Student: The target is a bacterial AtuA-like ferredoxin-fold domain-containing protein: MLLHDIAHCRAGDKGDTSTLSLFPHRDEDYDLLVREVTADRVREHLAVRGEVRRWELPNLRALQFTCHRALEGGVTTSLALDTHGKTLSSRLLAMRL

The starting design is a 93-residue minibinder: HESKEELIEKIRNNVDEAIEMPKEMDDWDEEDLLELIIDIIAHKYLYYLRENGEDNEEIIEEWYEALAEVLAEENGSYSYDEIKVLILKFLYQ

In silico complex, binder last:
């Protein structure tokens, strides 16, 4: 089962930190996301070089991630990724659960 | 189909609870937190509308207006019209 089968993901940034907001299609799947989509799995799956932190937002039934230095690769990477945020969220949603 | 009043109440409960989120999320201020809340709530409810076959333009617009009303009440730094622009920015990017 792929993560995109049960969840939606939005990507953004704050300075040089990438952000990911992950929430289930159905509220009953929130606990599954909490158990399975850990900061360590996100870091490994996306090959983030810096720290990945996870924040639980149970009132919204969402998980927020910060991924430090996920965009490491310089200016060329930045130009190639005008839609980088969308690419990062799409990459996360390809995680096998 | 939910009435506008029911949508407003549901949204208000989510916004009130989200205010307790950690404020030290990588130097995020209240503006950044508000934008995060808008992004999450807007996409979560848009997904629910699409799943239920209720994603016509009239229902989606009613939902945006209800969200903007609640957030304008909760955040005095932004007007209703400014919050509507933010909602549309996040949903149509």

How does it sit?

Tutor: Its first two helices and their connecting loop lie against the target's strands and neighbouring loops. Helix 1 meets target Leu57, Asn59 and Leu60, the loop covers Trp55 and Thr66, and helix 2 runs from Lys14 past Arg10 and Phe23 to His25. All structures and outcomes here are computed predictions, not measurements.

Student: The first step is E51R in helix 2, where Glu51 only grazes target Arg26. Is the variant a stronger or a weaker candidate for binding?

Tutor: Stronger, by prediction, so it becomes the baseline. Arg51 rests against target His25, which its longer side chain may reach more easily.

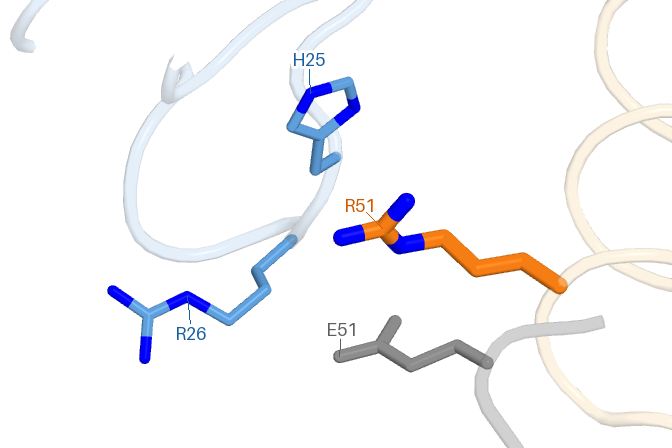
E51R beside target His25 and Arg26, with the old side chain gray, the new one orange and target residues blue. Only one of the repeated predictions is pictured each time, with dashes for its possible hydrogen bonds; a bond that most other predictions lack is treated as absent in the text.

Student: Next come E24F and I40K. Glu24, in helix 1, forms a salt bridge with target Arg53 and touches Trp55; Ile40, in helix 2, contacts Gln64. Upgrade or downgrade?

Tutor: A predicted downgrade. The pose shifts, and Lys40 pairs with target Asp27, but Phe24 merely brushes Trp55. Losing the Arg53 bridge may hurt, though either substitution could be responsible.

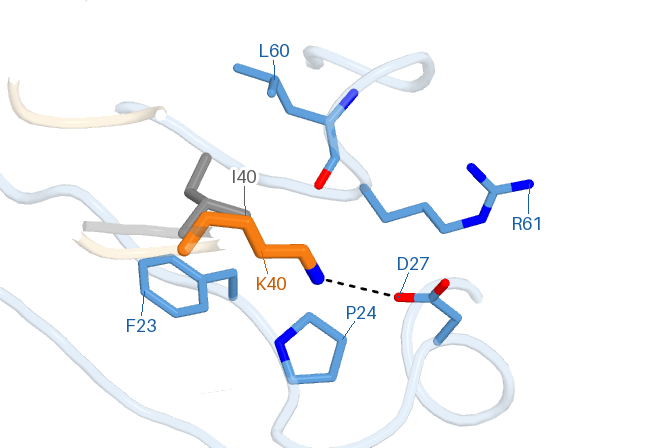
I40K near target Phe23, Asp27 and Leu60, with the old binder laid onto the new pose.

Student: Glu17, in helix 1, lies against target Leu57, Pro58 and Asn59 and hydrogen-bonds to the backbone of Asn59 and Leu60. What is your verdict on E17M?

Tutor: Unfavourable; predicted binding goes down. Met17 finds no lasting contact, probably because it cannot replace the carboxylate's hydrogen bonds to that loop.

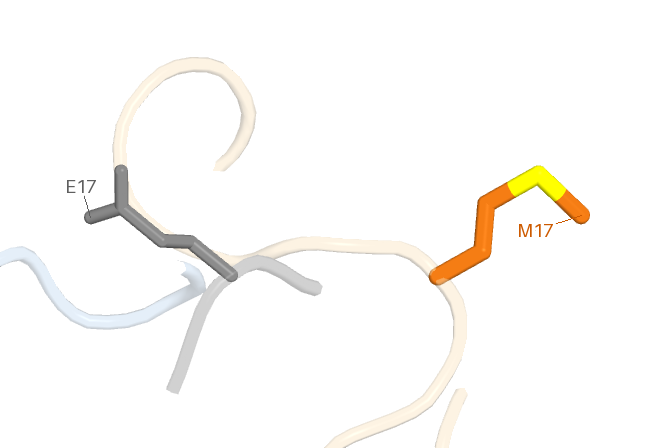
E17M, with the old binder laid onto the new pose and no target residue close enough to draw.

Student: Take E24W with I41W. Glu24 holds target Arg53, and Ile41, in helix 2, touches Leu60. Stronger or weaker?

Tutor: Weaker, it seems, with no reliable pose predicted. Lost charge pairing or added bulk could matter, but there are no contacts to judge from.

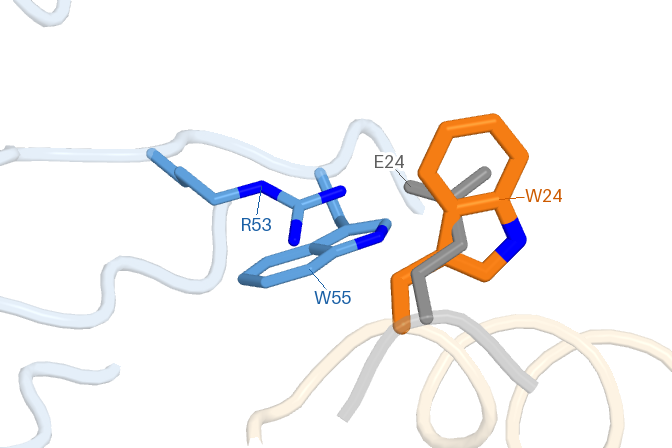
E24W near target Arg53 and Trp55, with the variant laid onto the earlier pose.

Student: Asn14, in helix 1, rests on target Leu60. Is N14F an upgrade or a downgrade?

Tutor: A predicted upgrade, and the new baseline. Phe14 covers target Asn59 as well as Leu60, and the backbone of binder Asn13 gains a hydrogen bond to Asn59. A nonpolar ring plausibly suits the leucine better than an amide does.

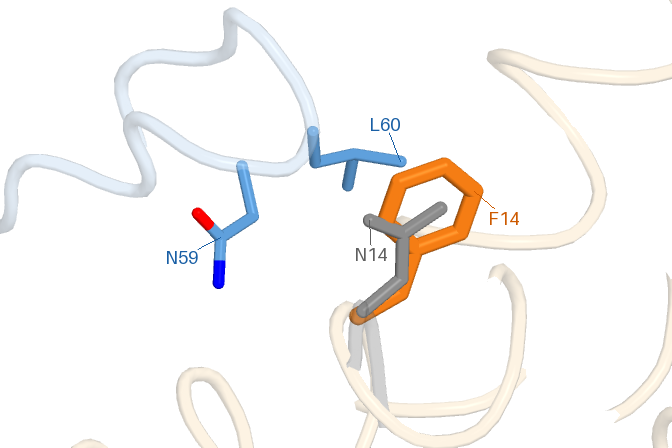
N14F beside target Asn59 and Leu60.

Student: Now I40P and H43E, both in helix 2. Ile40 touches target Gln64; His43 hydrogen-bonds to His8 and contacts Arg10 and Phe23. Your verdict?

Tutor: Favourable; predicted binding goes up, and both are kept. Pro40 nestles against target Phe23, Leu57 and Leu60, while Glu43 retains the His8 bond and adds a salt bridge to Arg10. Proline often strains helices, but its compact ring may fit here. The new charge pair could equally explain the gain.

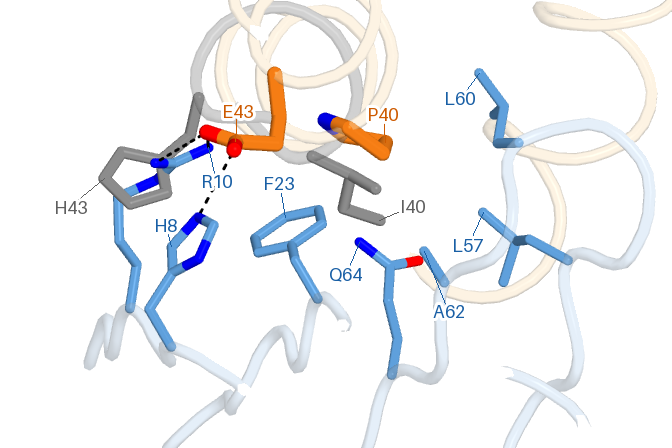
I40P and H43E among target His8, Arg10, Phe23, Leu57 and Leu60.

Student: What about P40M with S77G? Pro40 has those three hydrophobic partners, and Ser77, in a loop, has no regular target contact. Stronger or weaker?

Tutor: Weaker, by prediction. Met40 touches target Leu57 and Gln64 but loses Phe23 and Leu60, while Gly77 stays off the interface. That hints at a poorer fit at 40, although glycine could also loosen the binder.

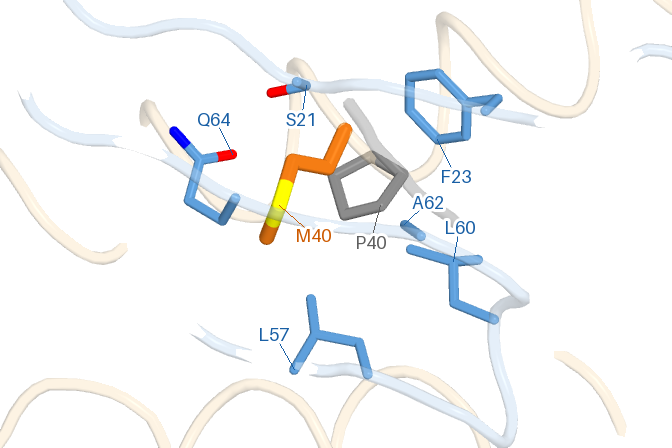
P40M near target Phe23, Leu57, Leu60 and Gln64.

Student: L33K and Y47I both fall in helix 2. Leu33 makes no persistent target contact, and Tyr47 leans on target Asp27. Upgrade or downgrade?

Tutor: An upgrade in the predictions, so both carry forward. Ile47 settles on target His8 and Phe23, a reasonable home for a nonpolar side chain. Lys33 has no steady partner, but an indirect contribution remains possible.

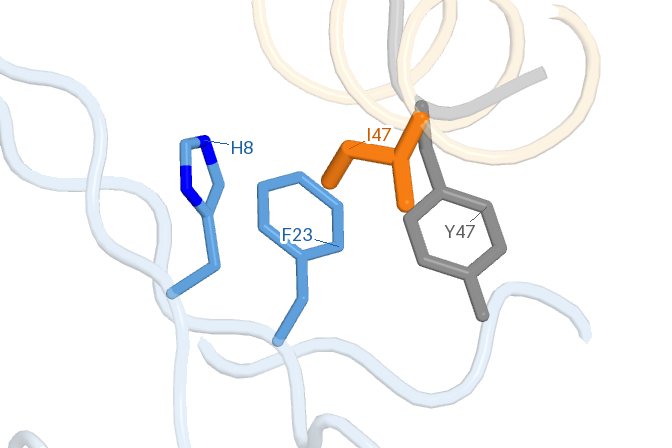
Y47I beside target His8 and Phe23, with the old binder laid onto the new pose.

Student: In helix 1, Phe14 covers target Asn59 and Leu60, and Met21 lies on Trp55, Leu57 and Gln64. How would you judge F14Y with M21W?

Tutor: Very unfavourable; predicted binding falls sharply. Tyr14 keeps only Leu60, and binder Asn13 loses its bond to Asn59. Trp21 retains all three partners. Extra bulk may disturb the helix's seating, but the contacts hardly explain so large a drop.

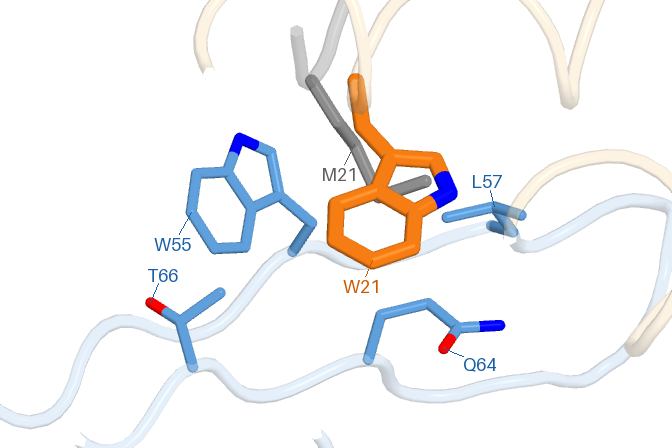
M21W among target Trp55, Leu57, Gln64 and Thr66.

Student: Then M21Q with P40M. Met21 has those same partners, and Pro40 now touches target Leu57, Leu60 and Gln64. Stronger or weaker?

Tutor: Weaker, the predictions suggest. Gln21 hydrogen-bonds to target Gln64 and the Phe65 backbone, yet both positions let go of Leu57, and Met40 also loses Leu60. The new polar bonds may not repay the lost hydrophobic packing.

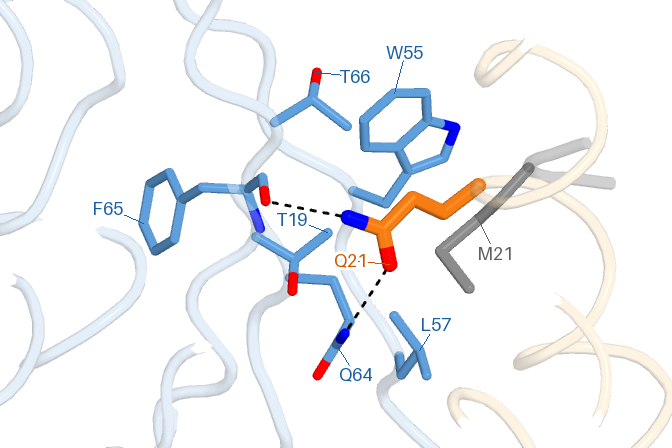
M21Q near target Trp55, Leu57, Gln64 and Phe65.

Student: The binder's own Asp27, in the connecting loop, has no stable target contact. Is D27E an upgrade or a downgrade?

Tutor: Neither; a predicted sideways move, so the baseline stays. Glu27 keeps the charge and likewise finds no partner.

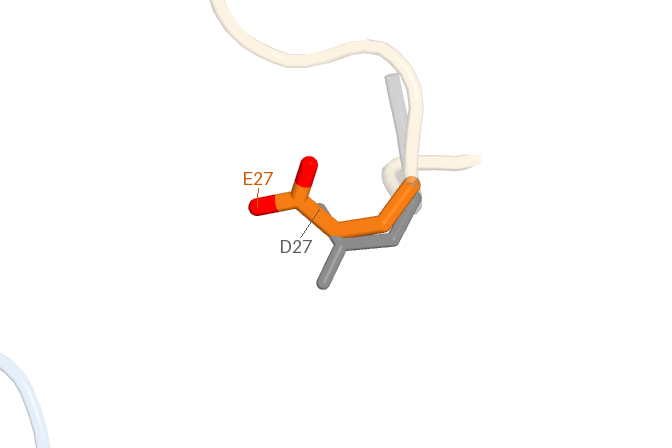
D27E, with no target residue close enough to draw.

Student: Met25, in that loop, rests on target Trp55. Your verdict on M25I?

Tutor: Neutral; predicted binding is about flat, and Met25 stays. Ile25 also rests on Trp55, to which binder Glu24 gains a hydrogen bond. Either hydrophobic side chain seems adequate.

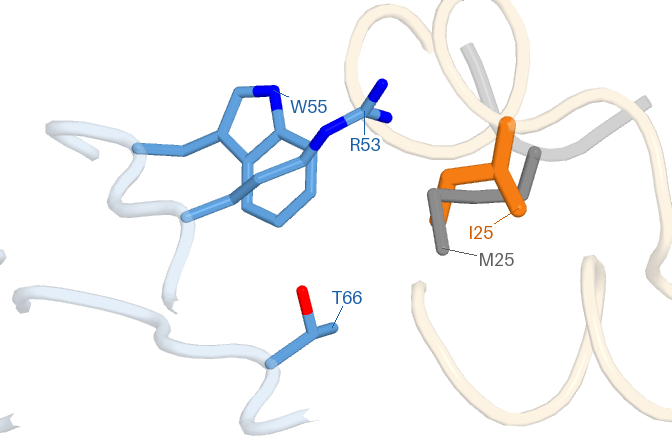
M25I near target Arg53, Trp55 and Thr66.

Student: Consider D32S with P40E, in helix 2. Asp32 touches target Lys14, and Pro40 sits against Leu57, Leu60 and Gln64. Stronger or weaker?

Tutor: Predicted to be far weaker, with no dependable pose. A carboxylate among leucines could be costly, as could removing an acid beside Lys14; this step cannot separate them.

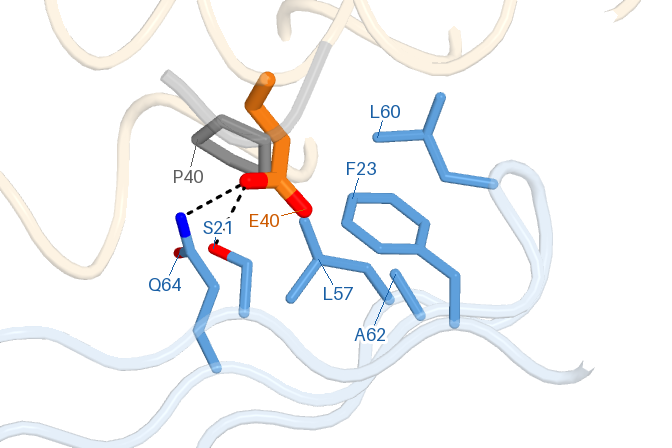
P40E near target Phe23, Leu57, Leu60 and Gln64.

Student: Now W28F and D39E. Trp28, in the loop, contacts target Lys14, Thr17 and Thr66; Asp39, in helix 2, forms a salt bridge with Lys14. Upgrade or downgrade?

Tutor: A predicted upgrade, and both join the baseline. Phe28 keeps target Lys14 and Thr17, while Glu39 preserves the bridge and adds hydrogen bonds to Thr19 and Gln64. The longer acid's reach may help, and so may the smaller ring.

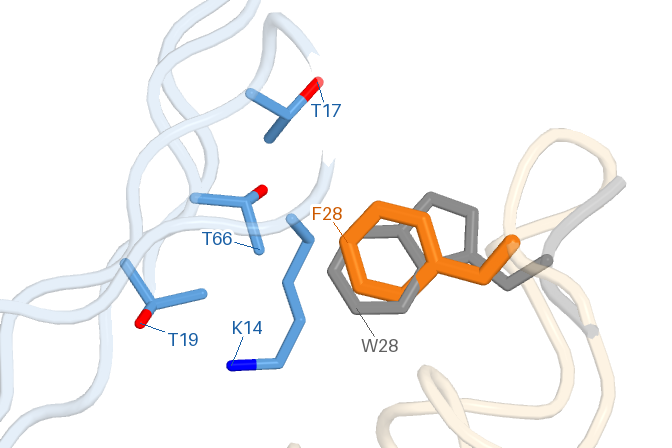
W28F near target Lys14, Thr17, Thr19 and Thr66.

Student: Leu46, in helix 2, only skims target Arg10. What verdict does L46S get?

Tutor: Unfavourable; expected binding declines. Ser46 makes no consistent contact, but so small a loss explains little. Serine may support the helix less well than leucine.

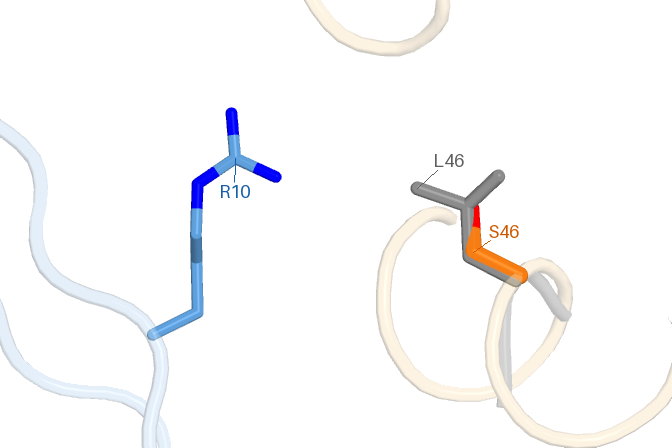
L46S near target Arg10.

Student: Take E17D with P40R. Glu17 grips the target backbone at Asn59 and Leu60, and Pro40 contacts Leu57, Leu60 and Gln64. Stronger or weaker?

Tutor: Much weaker by prediction, and no trustworthy pose emerges. Aspartate may be too short to reach the backbone, and arginine too large and charged for proline's niche.

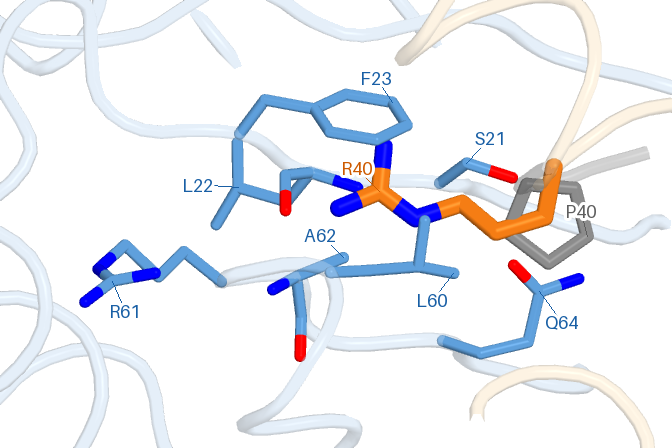
P40R near target Phe23, Leu60 and Gln64, with the variant laid onto the earlier pose.

Student: And F14W with E35W? Phe14 lies on target Asn59 and Leu60; Glu35, in helix 2, makes a salt bridge with target Lys14. Upgrade or downgrade?

Tutor: A predicted downgrade. Trp14 keeps both partners and hydrogen-bonds to the Asn59 backbone. Trp35 still touches target Lys14, but that lysine loses its bridges to binder positions 35 and 39 while gaining one to Asp32. This may be the cost, though neither substitution is tested alone.

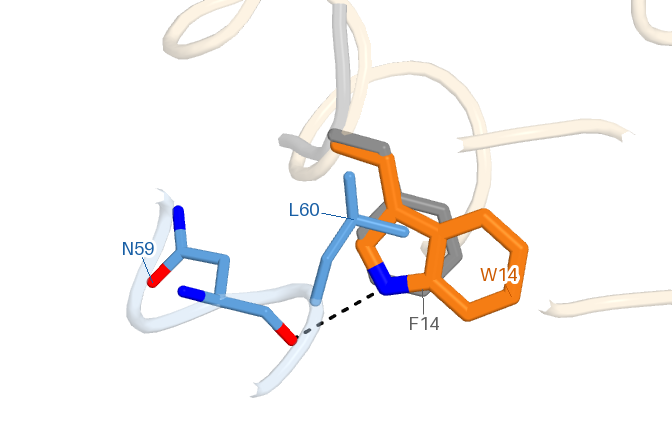
F14W beside target Asn59 and Leu60.

Student: Which design comes out best overall?

Tutor: The one carrying N14F, W28F, L33K, D39E, I40P, H43E, Y47I and E51R. It is predicted to bind far better than the start, with a confidently modelled interface.

Its sequence is: HESKEELIEKIRNFVDEAIEMPKEMDDFDEEDKLELIIEPIAEKYLIYLRRNGEDNEEIIEEWYEALAEVLAEENGSYSYDEIKVLILKFLYQ

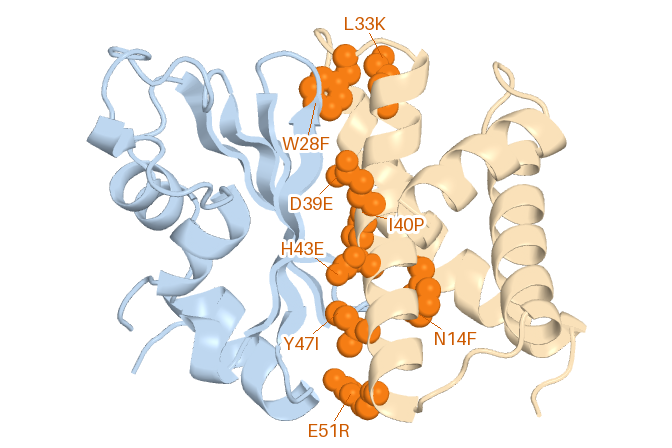
The final complex, with the target pale blue, the binder pale orange and side chains that differ from the start as orange spheres.

Student: So what does this target want from a binder?

Tutor: The predictions favour nonpolar cover for its hydrophobic patches: binder Phe14 on target Leu60, Met21 on Trp55 and Leu57, methionine or isoleucine at 25 on Trp55, compact Pro40 against Leu57 and Leu60, and Ile47 on Phe23.

Around these, they favour well-placed acids: binder Glu17 on the target backbone at Asn59 and Leu60, Glu24 at Arg53, Glu35 and Glu39 at Lys14, and Glu43 at Arg10 and His8. Binder Phe28 beside target Lys14 and Arg51 at His25 complete the edges.

They discourage long or charged side chains at binder position 40, larger rings at 14, tryptophan or glutamine at 21, serine at 46, and giving up the glutamates at 17, 24 or 35. The evidence is clearest for Phe14, Glu17, Leu46 and Arg51, each supported by a single substitution; most other preferences rest on paired changes.